Nanobody substitutions against a bacterial NUDIX hydrolase

This site asks a binder to cover greasy side chains while living among many charges. Aromatic and aliphatic residues on the hydrolase's strands lie near lysines, an acidic helix and a loop of mixed character, and a nanobody has to accommodate them with its own loops. All structures here are computed, and the effect of each change is read from a model's rating of the interface, with nothing measured.

Target: MKSYTVCYLIRDDKILMLYRNKKEVDINKGKWIGVGGKIELGESPHESVKREVTEETGYILNECILRGMLIFVYNGITEYIYVFTSEDFSGEIITCDEGDLKYIPKQEILDLNIWEGDKYFLKDIIDDKKEFFVYRMEYENDKLIDVKKEQ

Starting nanobody: DVQLVESGGGLVQAGGSLRLSCAASGFTVNNYIMYWGRQAPGKGREWVSGIAAGSDRTAYASSVKGRFTISRDNAKNTLYLQMNNLKPEDTALYYCVKEEGVLGFGSKLSDSDLYWGQGTQVTVSS

In silico complex, binder last:
């Protein structure tokens, strides 16, 4: 069972997004995503998200907040995504090998080419809802067939 | 007990075609991101092509785009690579690769959580 982290870095009413466009073989080419990746063996979600943010952006997280979880059910295979935000990070942004890092105004986020399921929890983040969320998202192949906010 | 068995390699003249097959067992091919990778003599491994879980979204290295086509047959649980207009620089050991998870966060060639087959040799003569 795989688990992942994603972090949305927030500053000046903008969210740092990663536009996937630099790797030649990339299934997600042309998508905007948050910074994150696979949780490695022996890591907690907090350890994973701090490592991924530094690797992909060069920033050091001074604080991060676990905002919620996604229960991703793909053709009956369950995976978990821990969703973080941070408003307190330091350092200088680096060139990311996976794509272009860009601060996008909150009002423009939902109009980006993002995963359809991401729109649900991103709206909560954009609206600054503080309650811990749990979304169950079920896919059959490429089609989002069910979304349930369980918390 | 994930198994990936590549076949269909061989010796072919430049300009020719080959179709590689990867028979998979222990998992359903359609549920995972699948790749073809290759390693030319004296060089490191490189990605060739990928296909997303449950869809026809595909990606190709620029060196093969327009000449190679990745596909799968869900009834046979098999991944394919159709290779057309082959060039001597396509000479390599070709690998079928399974992603560990269903989400596409972009895997590195060095990731220990990828499943690699044994490979099938493609040799393109000039």
């Amino acid at each position: 069972m795989k688990s992942y982290t994603v972090c949305y870095l927030i500053r000046d009413d903008k969210i740092l997004m990663l536009y996937r466009n630099k790797k030649e073989v990339d299934i997600n080419k042309g998508k905007w995503i948050g910074v994150g990746g696979k949780i490695e063996l022996g890591e907690s979600p907090h350890e994973s998200v701090k490592r991924e943010v530094t690797e992909e952006t060069g920033y050091i997280l001074n604080e991060c907040i676990l905002r919620g979880m996604l229960i991703f059910v793909y053709n009956g295979i369950t995976e978990y995504i821990y969703v973080f935000t941070s408003e307190d990070f330091s350092g200088e942004i680096i060139t990311c090998d996976e794509g272009d890092l860009k601060y996008i105004p909150k009002q423009e986020i939902l109009d980006l080419n993002i995963w359809e399921g991401d729109k649900y929890f991103l709206k909560d983040i954009i609206d600054d809802k503080k309650e811990f969320f749990v979304y169950r998202m079920e896919y059959e192949n490429d089609k989002l067939i069910d979304v349930k906010k369980e918390q | 007990d994930v198994q990936l068995v590549e076949s269909g390699g061989g010796l072919v003249q430049a300009g020719g075609s080959l179709r590689l097959s990867c028979a998979a067992s222990g998992f359903t091919v359609n549920n995972y991101i699948m790749y073809w990778g290759r390693q030319a003599p004296g060089k490191g491994r490189e990605w060739v092509s990928g296909i997303a879980a449950g869809s026809d979204r595909t990606a190709y290295a620029s060196s093969v785009k327009g000449r190679f086509t990745i596909s799968r047959d869900n009834a046979k649980n098999t991944l394919y690579l159709q290779m057309n207009n082959l060039k001597p620089e396509d000479t390599a050991l070709y690998y079928c690769v399974k992603e560990e998870g269903v989400l596409g966060f972009g895997s590195k060639l060095s990731d220990s959580d990828l499943y690699w087959g044994q490979g099938t040799q493609v040799t393109v003569s000039s």

Numbering is sequential along each chain. Every substitution is in the nanobody and is judged against the template, the best design so far. At the start, CDR3 residues V102, L103 and F105 lie on the target's strands, while E99, E100 and D113 pair with the target's K2 and K38. CDR1 and CDR2 reach the target's V25–I27 loop and its Y74–I77 segment.

Trial 1 combines E99I, G101D and F105M, and ranks far worse. No reliable pose emerges, so only the old contacts offer clues. E99 gives up its salt bridge to the target's K38, F105 no longer offers a ring to the target's Y4, G36 and G37, and D101 brings an acid near the target's E79. Any of these could be responsible.

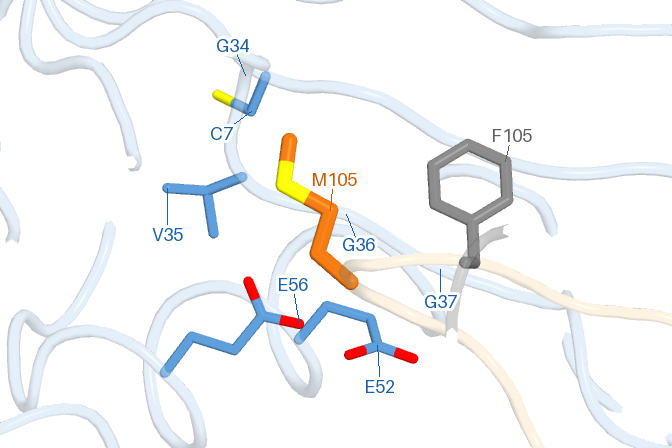
F105M laid onto the earlier pose near target G36, G37, E52 and E56, with the old side chain gray, the new one orange and target residues blue. Here and below, any dashes link polar atoms that lie close in one sampled model; the discussion ignores those that don't recur across predictions.

Trial 2, V102I, is predicted to be helpful and becomes the template. Like valine, isoleucine rests against the target's F72, Y74, I77 and E79 and makes a backbone hydrogen bond to E79. Its extra carbon may fill this largely hydrophobic patch better. Elsewhere, binder I33 and A52 replace Y35 against the target's V25, R57 bonds to the backbone of target E24, and A53 leaves target Y74.

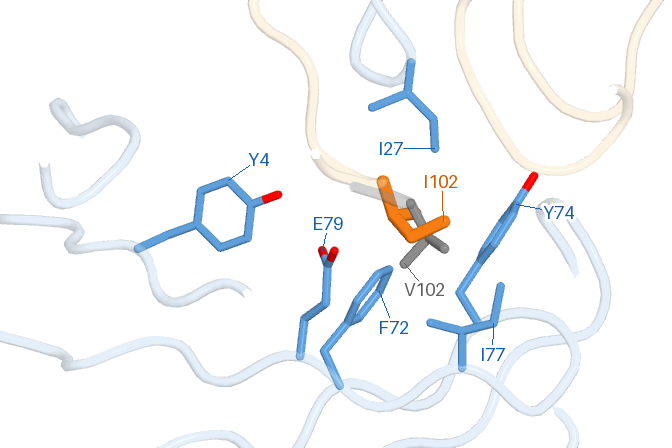
V102I among target F72, Y74, I77 and E79.

Trial 3 pairs T58S with G101P and is far inferior by the score. The complex cannot be placed with confidence. Both original residues only graze the target, so lost contacts explain little. Proline may deny CDR3 a backbone shape that glycine allows, although T58S is not tested separately.

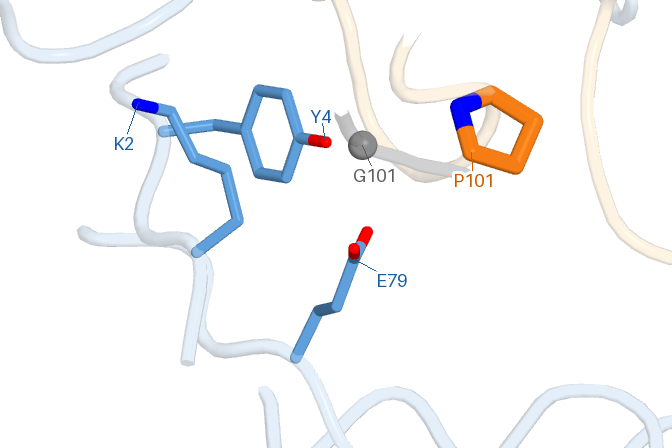
G101P laid onto the earlier pose beside target K2, Y4 and E79.

In trial 4, L103F and F105Y together are predicted to be harmless, with no gain to carry forward. F103 keeps leucine's contacts with the target's Y4, F72 and I81 and also reaches I27 and N28. Y105 stays on the target's G37 but trades Y4 and R20 for E98. A gain at one position could be masking a loss at the other.

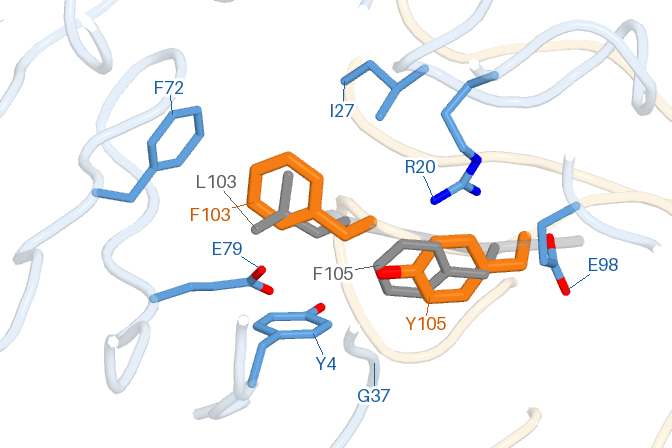
L103F and F105Y with target Y4, R20, I27, G37, F72 and E98.

Trial 5 makes I102V, G106D and D113T, and the result ranks worse. The pose shifts, and there are three plausible costs. Valine undoes the earlier improvement at 102. D106 puts a negative charge near the target's E52, E56 and E98, where glycine had none. T113 reduces a salt bridge with the target's K38 to a hydrogen bond.

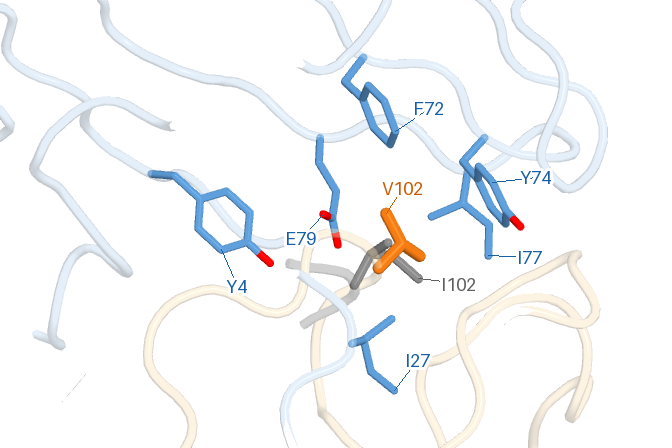
I102V beside target F72, Y74, I77 and E79.

Trial 6 tests F105I alone, which is predicted to be harmful. Phenylalanine spans the target's Y4, R20 and G37, whereas isoleucine holds only G37. Binder R57 also loses its bond to the backbone of target E24. With the loop arranged as in this template, the shorter side chain apparently cannot reach the ring's other partners.

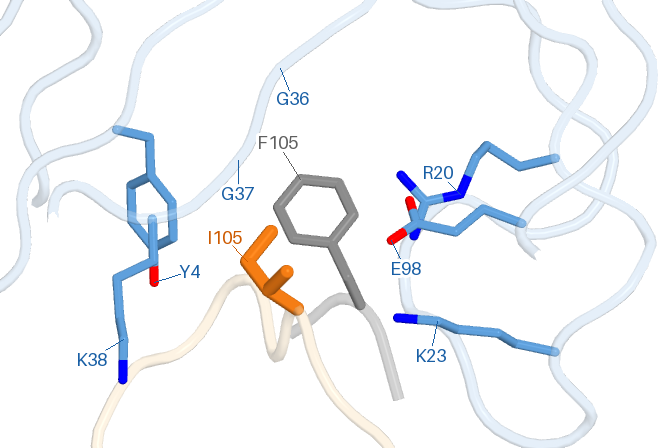
F105I near target Y4, R20, G36 and G37.

With I102F and L103N, trial 7 ranks far worse. In a shifted pose, F102 keeps the backbone bond to the target's E79 but loses all of isoleucine's side-chain packing. N103 still meets the target's Y4 and F72 but lets go of I81. The ring may be too bulky for the first position and the amide too polar for the second, though their effects cannot be separated.

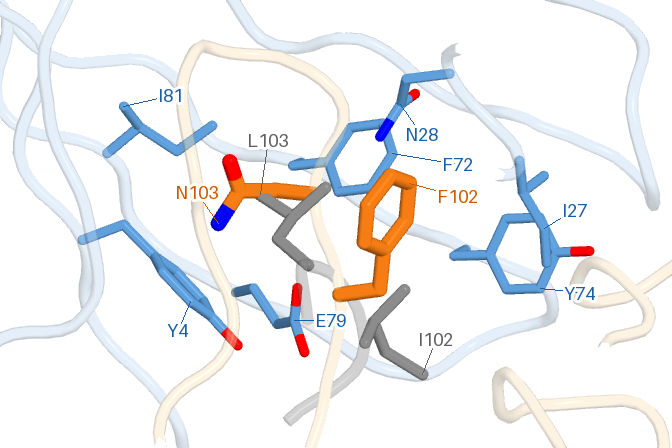
I102F and L103N with target Y4, F72, Y74, E79 and I81.

Trial 8, I33K with E100D, leaves the ranking essentially unchanged, and the template stays. Lysine leans on the target's V25 as isoleucine did, presumably through the hydrocarbon part of its side chain. The shorter acid at 100 preserves both the packing and the salt bridge with the target's K2.

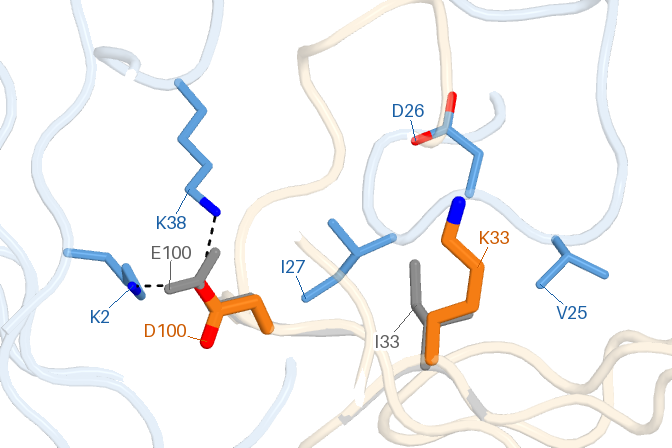
E100D and I33K with target K2, V25, D26, I27 and K38.

Trial 9 introduces A52V and G104N and is superior by the score, so both enter the template. In CDR2, valine extends alanine's contact with the target's V25 to I27. G104 only brushed that same loop, but N104 hydrogen-bonds to the backbone of target V25 and I27, and its own backbone bonds to N28. Binder N30 also gains a bond to target N141. A firmer hold on the loop is a reasonable explanation, with either substitution or both contributing.

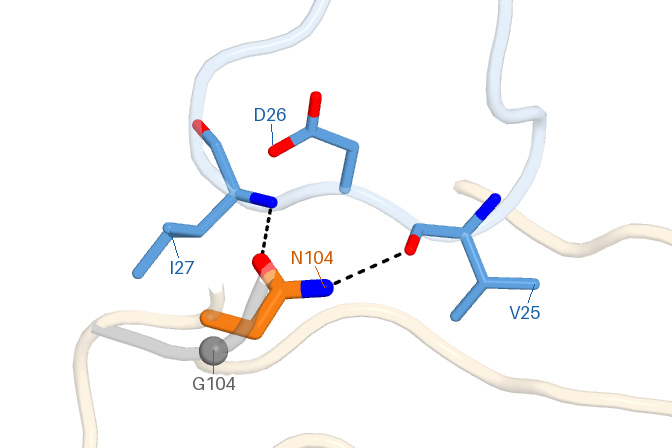
G104N against target V25, D26 and I27.

In trial 10, the single substitution L103Y ranks worse. Tyrosine touches the same target residues as leucine, Y4, F72 and I81, while the backbone hydrogen bond moves from Y4 to E79. The contacts do not really explain the decline. Since phenylalanine was tolerated here in an earlier pair, the cost may lie in bringing a hydroxyl into nonpolar surroundings.

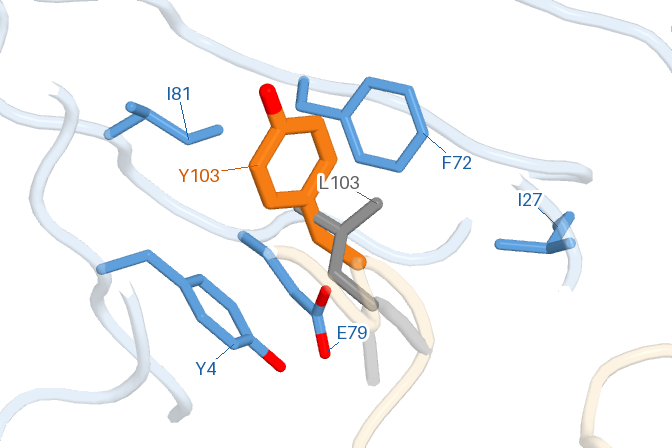
L103Y among target Y4, F72, E79 and I81.

Trial 11 brings together V52L, I102R and L103H, and is predicted to be very harmful. It yields no dependable pose. The substitutions put a charge and a polar ring where two aliphatic residues covered the target's Y74, I77, Y4, F72 and I81, which probably suits that surface poorly. The larger leucine could also crowd the target's V25 and I27.

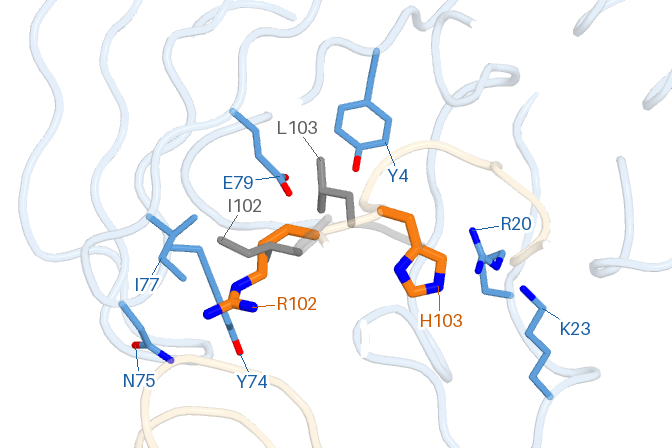
I102R and L103H with target Y4, Y74, I77 and E79.

Trial 12, with N31Y, R57Q and E100A, ranks level with the template and is not kept. Y31 still lies against the target's N75 and I77, without the hydrogen bond to N75. Q57 bonds to the backbone of target D26 just as arginine did. A100 gives up the salt bridge to target K2, while binder E99 forms one with K38, perhaps in compensation.

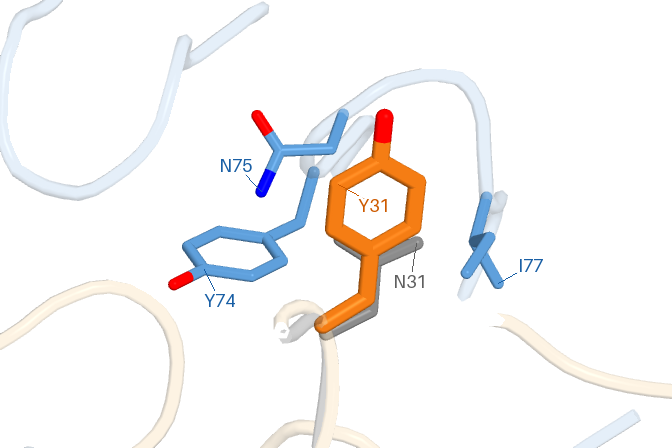
N31Y beside target Y74, N75 and I77.

G106S, in trial 13, is predicted to be neutral, and the template keeps its glycine. Serine makes only glancing contact with the target's K23, G36, E56 and E98. Next door, binder F105 gains a backbone bond to target R20 and a contact with target I33, to no evident benefit. A small, uncharged side chain seems acceptable at 106.

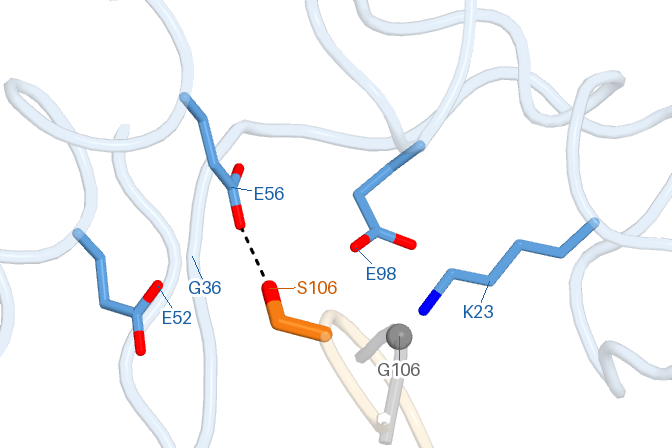
G106S near target K23, G36, E52, E56 and E98.

Trial 14 couples Y32L with G106E and is inferior by the score. L32 loses tyrosine's contact with the target's I77. E106 makes a backbone bond to target K23 but sits close to the target's E40 and E52, and binder E100 parts from target K2. Both acids tried at 106 land near like charges in designs that rank worse, which suggests repulsion, although neither is tested alone.

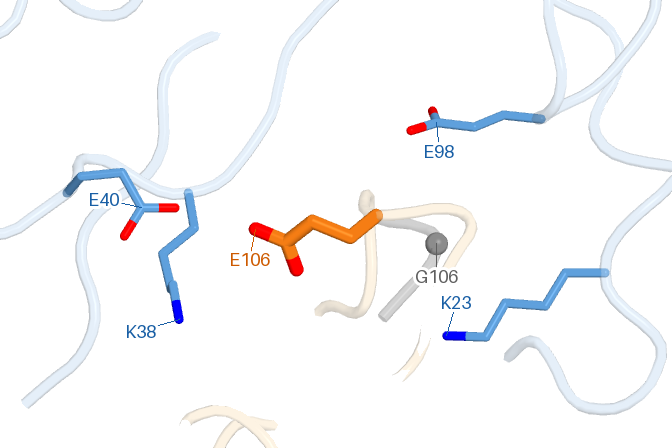
G106E with target K23, K38, E40 and E98.

Trial 15 combines I33T, F105I and S107G, ranks far better and becomes the template. T33 largely withdraws from the target's V25 and D26. I105 keeps phenylalanine's contacts with the target's Y4, G36 and G37, adds I81, and makes a backbone bond to R20. G107 bonds through its backbone to target K23, where serine had no lasting contact. F105I was harmful alone on an earlier template, so its setting evidently matters. Glycine at 107, or N104 inherited from trial 9, may let the loop seat isoleucine differently, but no single substitution can be credited.

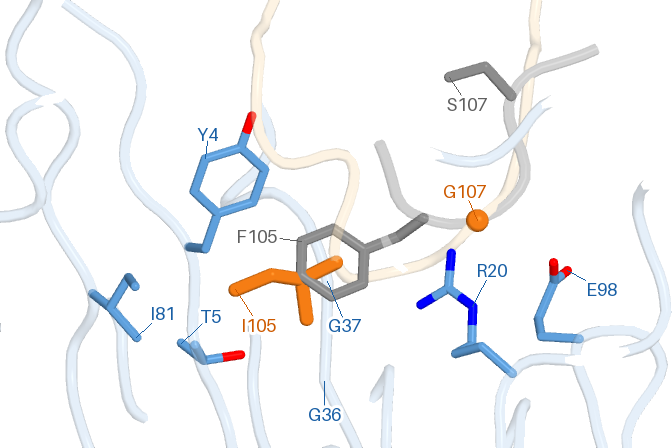
F105I and S107G with target Y4, R20, G36, G37 and I81.

That design is the best overall. It carries I33T, A52V, V102I, G104N, F105I and S107G, ranks far better than the start, and has a confidently predicted interface.

Final nanobody: DVQLVESGGGLVQAGGSLRLSCAASGFTVNNYTMYWGRQAPGKGREWVSGIVAGSDRTAYASSVKGRFTISRDNAKNTLYLQMNNLKPEDTALYYCVKEEGILNIGGKLSDSDLYWGQGTQVTVSS

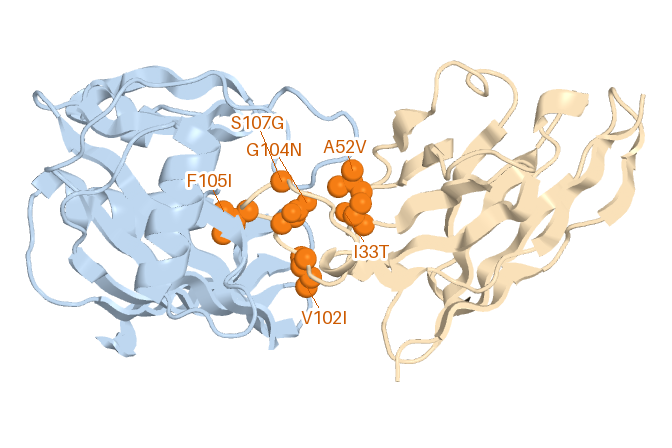
The final complex, with the target pale blue, the binder pale orange and side chains that differ from the start as orange spheres.

The predictions favor a CDR3 that lays nonpolar side chains across the target's strands. Binder position 102 does best with isoleucine, against target Y74, I77 and E79. Position 103 suits leucine, or possibly phenylalanine, against target Y4, F72 and I81. Position 105 needs to cover target Y4 and G37, which phenylalanine does in the earlier templates and isoleucine does in the final loop. Around this core, the best design uses the backbone of N104, I105 and G107 to bond to target R20 and K23, V52 to cover the target's V25–I27 loop, and N31 and Y32 to meet target I77. Its charges mostly complement the site, with E100 and D113 at the target's lysines and K108 at target E52 and E55, albeit near R51.

The predictions disfavor polar or charged side chains at 103, a large ring or a charge at 102, acids at 106 and replacement of G101, though most of this evidence comes from combined substitutions. Positions 31, 33, 57 and 100 appear more forgiving. A substitution that ranks worse in one version of CDR3 can still belong to a better design once its neighbors change.